# Stepwise replacements in a minibinder against a SnoaL-like protein

The target was a SnoaL-like domain-containing protein from Campylobacter jejuni.

Target sequence: MLNDNFVLEDPVVKRIEGKDKCLLAMQNIFKSCKELNFSAKNIFQDKDTTFIEFILMLDGIRLEGVDIIEWKDGKIVELRAYLDTQNKN

Starting binder sequence: MSKEEVLESLERVKEKVENFIRELRSEVKSEKIKESLDNDLEIAEGNYEEGKEEIEGAESDKEAKRKLAIHAAKALSIAIIAILLYEEDQNQ

The predicted pose of the binder on its target:
Amino acid sequence: MLNDNFVLEDPVVKRIEGKDKCLLAMQNIFKSCKELNFSAKNIFQDKDTTFIEFILMLDGIRLEGVDIIEWKDGKIVELRAYLDTQNKN
Amino acid sequence: MSKEEVLESLERVKEKVENFIRELRSEVKSEKIKESLDNDLEIAEGNYEEGKEEIEGAESDKEAKRKLAIHAAKALSIAIIAILLYEEDQNQ
């Protein structure tokens, strides 16, 4: 007897076009600050969630990680950061 | 980096991010996107306040540097979001 009430919903993950434009704009913001570099390696969008995989260089610190942004009604309602545990300095 | 240097770095990132968002906002036409950018500024300010509190409470320089990295990454991701909102406005 099969039960038809089991639903598995896979989120649709899409790469956000313009990641190269975002990288260039960030570099232009901070071009006068030689100790700052932030690179969005990948930007993904799935429904109301944005994922930004990044490399950060700031004042001698180099880290990689993912920022997760939750949206509601076109506004950010939550922002979480997860750092790569293998790059602890 | 001393805790004082860490706090200075966080403030520097916050100011650059918020000034950038204000510049984008000044060129946005959509009132809805302006509201989204105003929300980005509120989130960036809250991230700074939270980061400052966590760095001030850090028990080691290593912990303070880790908190700086977390909150700087959040601030810069907000700047990326602002760029995407700006591009959406300009393409309408």

All structures and binding outcomes here were computed, not measured.

## Helix 3 and the adjoining helix 2

The first step changed the binder's E to A at position 87, near the end of helix 3, where glutamate only grazed target K21. Predicted affinity was far lower, and the starting design remained the incumbent. The variant could not be placed reliably on the target, a result that so faint a contact did not explain.

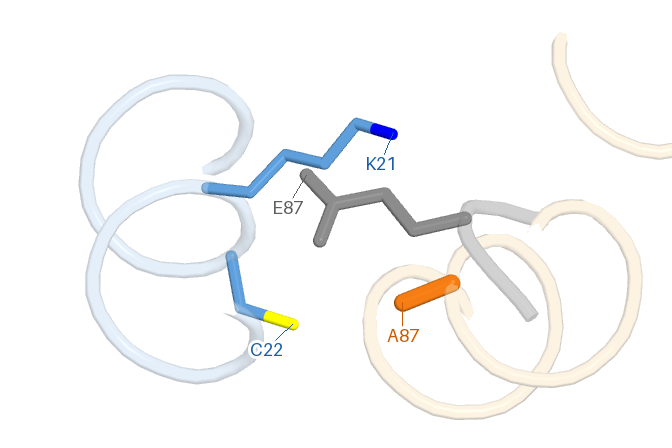
E to A at position 87 near target K21 and C22, with the old side chain gray, the new one orange and target residues blue. Each close-up shows one of several predicted models, with close polar atoms joined by dashes; the text goes by what most predictions agree on, which may be fewer bonds.

Next came A to V at position 69 of helix 3, where alanine rested against target L63. Predicted binding was essentially unchanged, so alanine stayed. Valine reached target L56, I61, L63 and L83, suggesting that this hydrophobic patch had room for a small branched side chain without rewarding it.

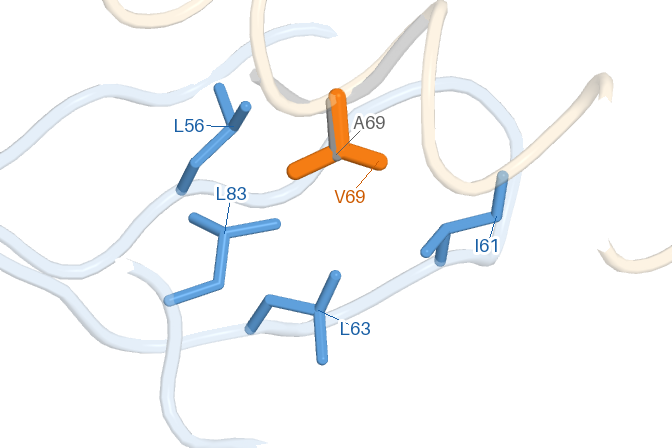
A to V at position 69, with target L56, I61, L63 and L83.

The third step paired N to E at position 39 with E to D at position 87. On helix 2, N39 had lain against target K75 and hydrogen-bonded to the backbone of target I76, while E87 had brushed target K21. The pair came out behind in the prediction. E39 and D87 formed salt bridges with target K75 and K19, respectively, but the backbone bond vanished, as did one from binder S36 to target G74. Exposed charge pairs may have been poor compensation, since glutamate lacks asparagine's amide donor.

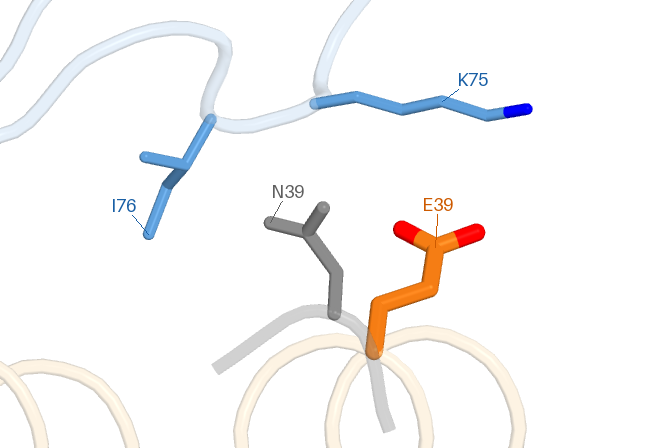
N to E at position 39, with target K75 and I76.

K to L at position 74 replaced a helix 3 lysine that lay across target L79, R80 and A81. This was predicted to weaken binding. Leucine only skimmed target D67, L79 and A81, and binder I78 lost its contact with target L79. Lysine's long, flexible chain and polar tip may have suited this stretch of strand better than a branched hydrocarbon.

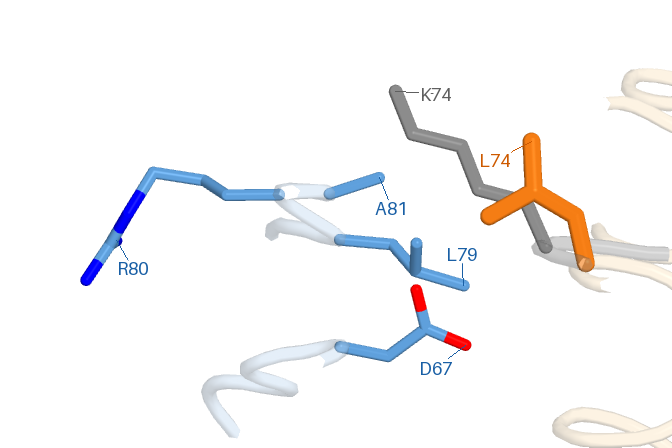
K to L at position 74, with target D67, L79, R80 and A81.

## Helix 1 and the middle of helix 3

Step five combined V to I at position 13, A to I at position 75 and L to R at position 84. V13, on helix 1, had grazed target L58. On helix 3, A75 had no lasting target contact and L84 sat against target I16 and C22. The variant was predicted to bind better and became the incumbent. I13 met target L36, R84 lay against target V12, and binder F20 gained target A25, while I75 still had no consistent partner. Helix 1 may have settled more snugly, but no single replacement could be credited.

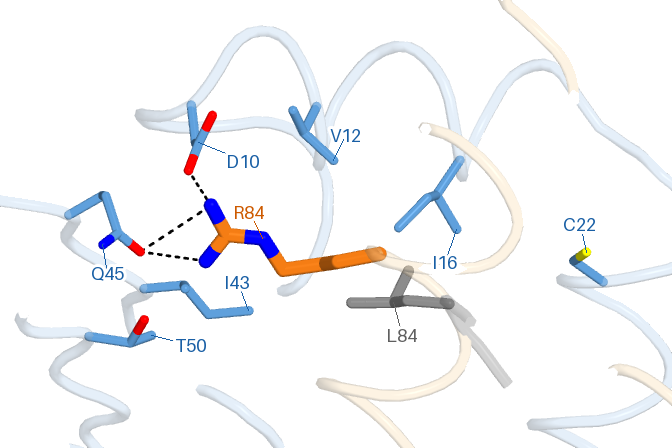
L to R at position 84, with target residues including V12, I16 and C22.

At position 81 of helix 3, I was changed to W. Isoleucine had nestled among target I69, W71 and I76. The prediction put tryptophan behind the incumbent. It kept target W71 and I76 but lost I69, probably because a broad, rigid ring could not sit as deeply there.

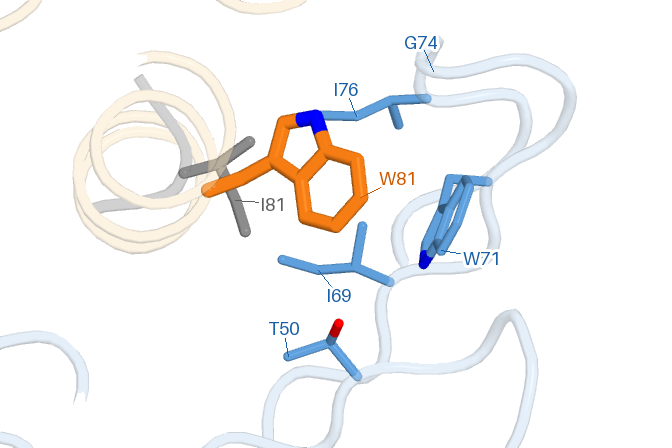
I to W at position 81, with target residues including I69, W71 and I76.

The following step tried A to I at position 73, where helix 3 faced target F54. Predicted affinity was lower. Isoleucine touched target F38, F54, L56 and L83, so added contacts did not mean a better fit. Alanine plausibly let the helix lie close to the strands, whereas a bulkier residue crowded them.

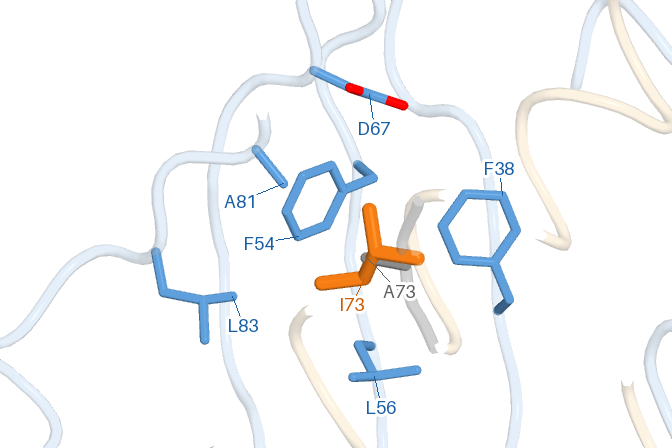
A to I at position 73, with target residues including F38, F54, L56 and L83.

## The far end of helix 3

Step eight made the replacement E to V at position 87, where glutamate now skimmed target V12, R15 and I16. The variant came out level in the prediction and was not kept. Valine found no stable partner, although binder K16 gained target C33. The negative charge thus seemed dispensable in this incumbent.

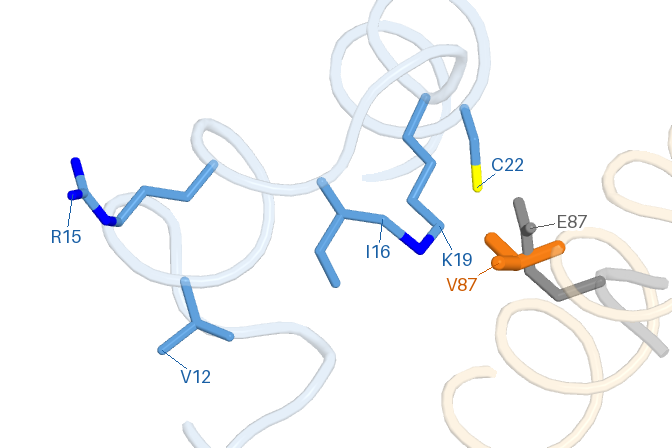
E to V at position 87, with target residues including V12, R15 and I16.

E to M at position 27 was then combined with E to H at position 87. E27, on helix 1, had just reached target K21, and E87 had the same faint contacts as before. Predicted affinity hardly moved, and the incumbent stood. M27 brushed target K21 and C22, and H87 brushed target R15. Both apparently sat too far out on the rim to contribute much.

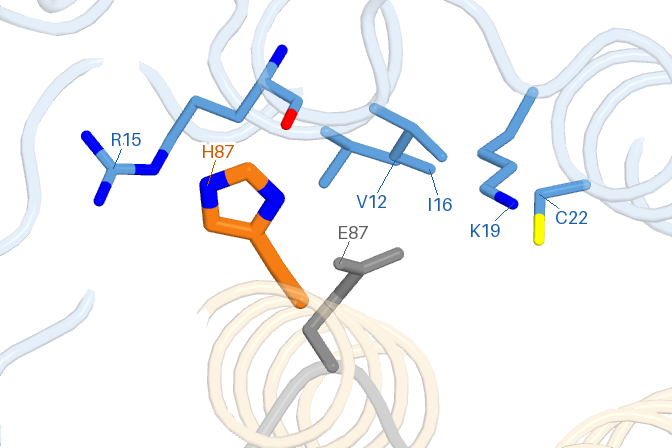
E to H at position 87, with target residues including V12, R15 and I16.

The tenth step changed I to L at position 83, which had contacted target I16 and M26. The replacement was predicted to strengthen binding and was carried forward. Leucine kept M26 and traded I16 for C22, while binder L68 lost target L58. Leucine branches farther from the backbone and favors helices more than isoleucine does, and either property could have helped it fit against the target's helix.

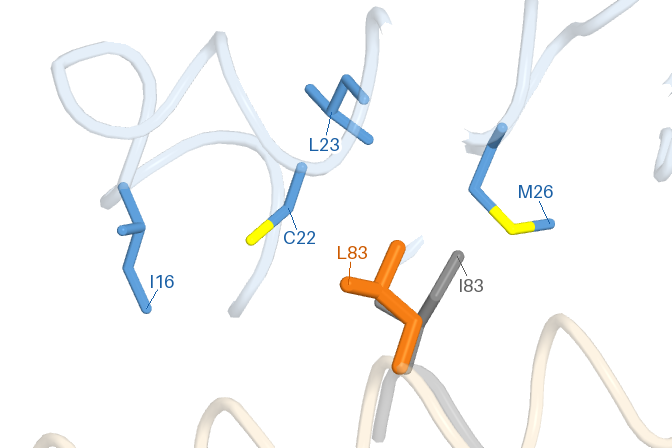
I to L at position 83, with target I16, C22, L23 and M26.

## The strands around target D67 and I76

Two helix 3 replacements followed, K to R at position 65 and S to T at position 77. K65 had formed a salt bridge with target D59, and S77 a hydrogen bond with target D67. Together they were predicted to bind worse. Threonine kept the hydrogen bond and reached target I69, but arginine lost hold of the target. The binder shifted, and its F20 left target A25 and M26. Either the broken salt bridge or threonine's extra methyl group could have been responsible.

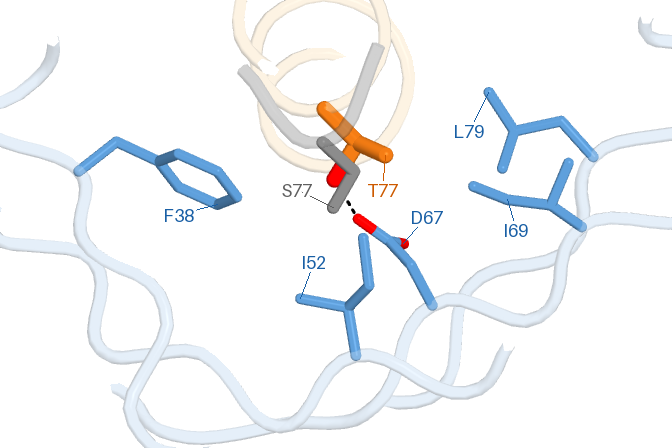
S to T at position 77, with target residues including D67 and I69.

Step twelve joined I to F at position 43 with L to G at position 76. I43, on helix 2, had rested on target I76, and binder L76, on helix 3, against target F30 and F38. This variant came out ahead in the prediction and took over as the incumbent. F43 spread across target I76, V77 and E78, while G76 only grazed target M26 and F38. Binder R12, I13 and A73 gained target C33, F30 and F38, respectively. The ring may have covered the strand better, and removing leucine may have let neighbors approach, but the effects were not separated.

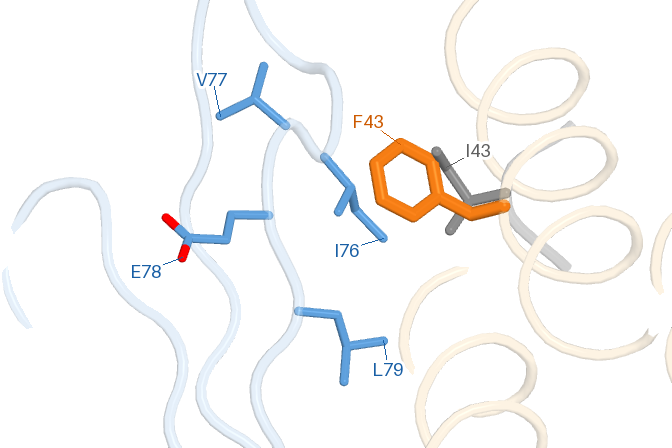
I to F at position 43, with target I76, V77, E78 and L79.

The next variant carried K to R at position 65, I to L at position 81 and E to K at position 87. K65 had paired with target D59, I81 had touched target I69, W71 and I76, and E87 had by now formed a salt bridge with target K21. Predicted affinity fell below the incumbent's. Both salt bridges disappeared, L81 exchanged target I76 for I52, and binder L83 lost target C22. The missing charge pairs were a plausible cause, though the altered packing could also have mattered.

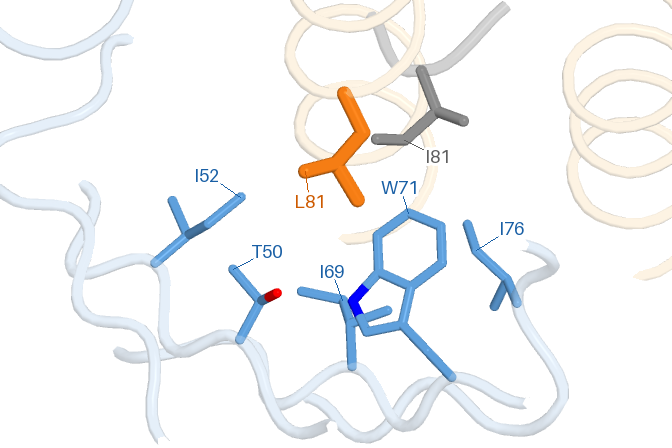
I to L at position 81, with target residues including I52, I69, W71 and I76.

## The leucine patch facing binder position 69

Step fourteen brought K to L at position 16 and A to D at position 69. K16, on helix 1, had lightly touched target I29 and S32, and A69 had skimmed target L56, L58, L63 and L83. The combination was predicted to weaken binding. L16 settled on target F30 and C33, and D69 on target L63. The binder moved, losing the hydrogen bond from its S36 to target G74. Putting a charge among leucines was probably costly, although it was not tested alone.

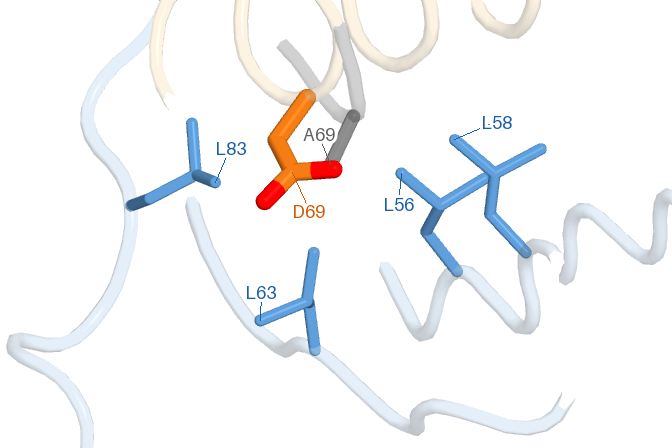
A to D at position 69, with target L56, L58, L63 and L83.

Another step combined A to L at position 69, K to L at position 74 and I to V at position 81. A69 had bordered the leucine patch, K74 had lain on target L79 and A81, and I81 on target I69, W71 and I76. The variant came out far behind in the prediction. L69 met target L56, L58 and L63, and L74 met target L79, R80 and A81, while the shorter V81 lost target I76. Leucine at 74 had already fared poorly alone and made contact this time, so its drawback may have been the loss of lysine's polar tip. The other replacements may have added to the cost.

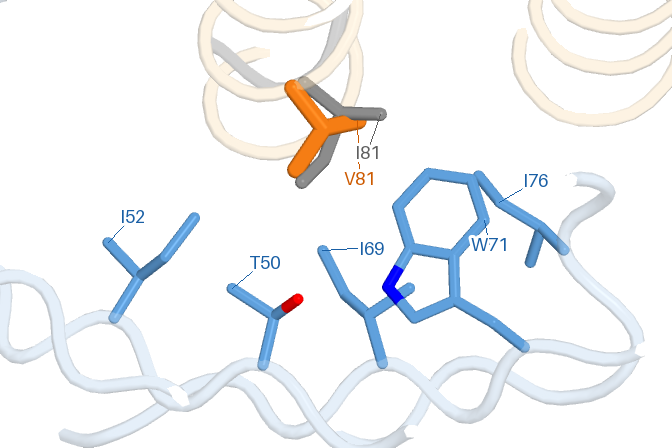
I to V at position 81, with target residues including I69, W71 and I76.

Step sixteen introduced N to D at position 39, A to W at position 69 and G to V at position 76. N39 had bonded to the backbone of target I76, A69 had grazed the leucine patch, and G76 had grazed target M26 and F38. The design was predicted to bind far worse. D39 lost the backbone bond, W69 lay on target L58, L63 and T85, and V76 met target F30, L36 and F38. The binder shifted, and its R12, I13 and S36 lost their holds on target C33, F30 and G74. Added bulk may have displaced helix 3, compounding the loss of the amide.

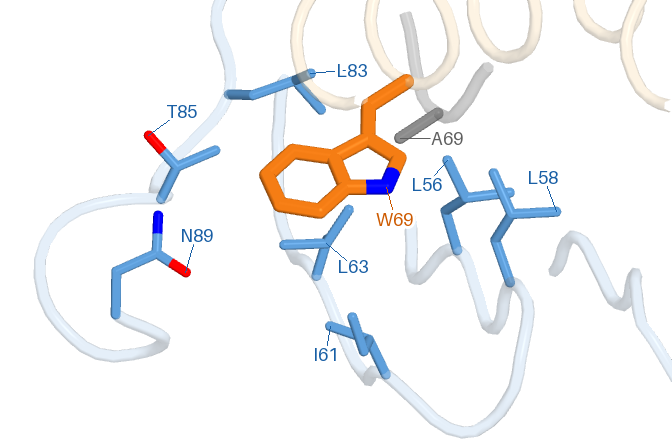
A to W at position 69, with target residues including L58, L63 and T85.

## The whole interface

The best design was the incumbent from step twelve, which was predicted to bind far better than the start, with a confidently modelled interface. It carried I13, F43, I75, G76, L83 and R84.

Final binder sequence: MSKEEVLESLERIKEKVENFIRELRSEVKSEKIKESLDNDLEFAEGNYEEGKEEIEGAESDKEAKRKLAIHAAKIGSIAIIALRLYEEDQNQ

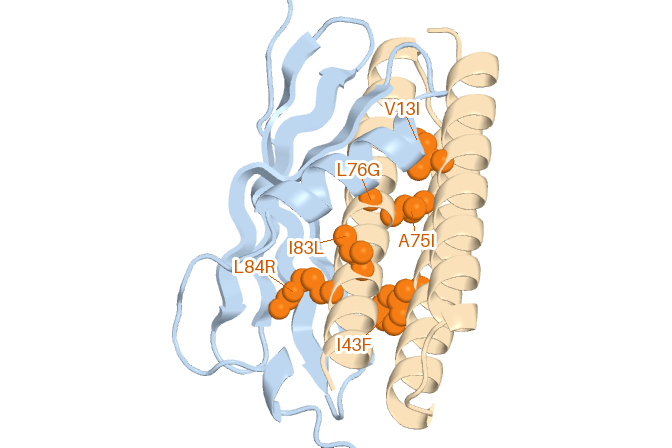
The final complex, with the target pale blue, the binder pale orange and side chains that differ from the start as orange spheres.

The predictions favored a closely seated helix 3, with small binder residues at 69 and 73 and medium hydrophobic ones farther along: I80 against target M26, F38 and I52, I81 against target I69, W71 and I76, and L83 against target C22. Glycine at 76 was favored together with phenylalanine at 43, which covered target I76 to E78. On helix 1, binder I13, V17 and F20 supplied hydrophobic contacts across target A25, I29, F30, C33 and L36.

The predictions also favored keeping the binder's polar anchors: S36 and N39 for the target backbone at G74 and I76, K65 for target D59, and S77 for target D67. Lysine was preferred to leucine at 74. Position 87 tolerated valine or histidine in an intermediate design, though alanine fared very poorly in the starting one.

They argued against extra bulk at 73 or 81 and, less firmly because the replacements came in groups, against acids at 39, arginine at 65, and large or charged residues at 69. Side chains that merely touched more of the target did not reliably raise predicted affinity.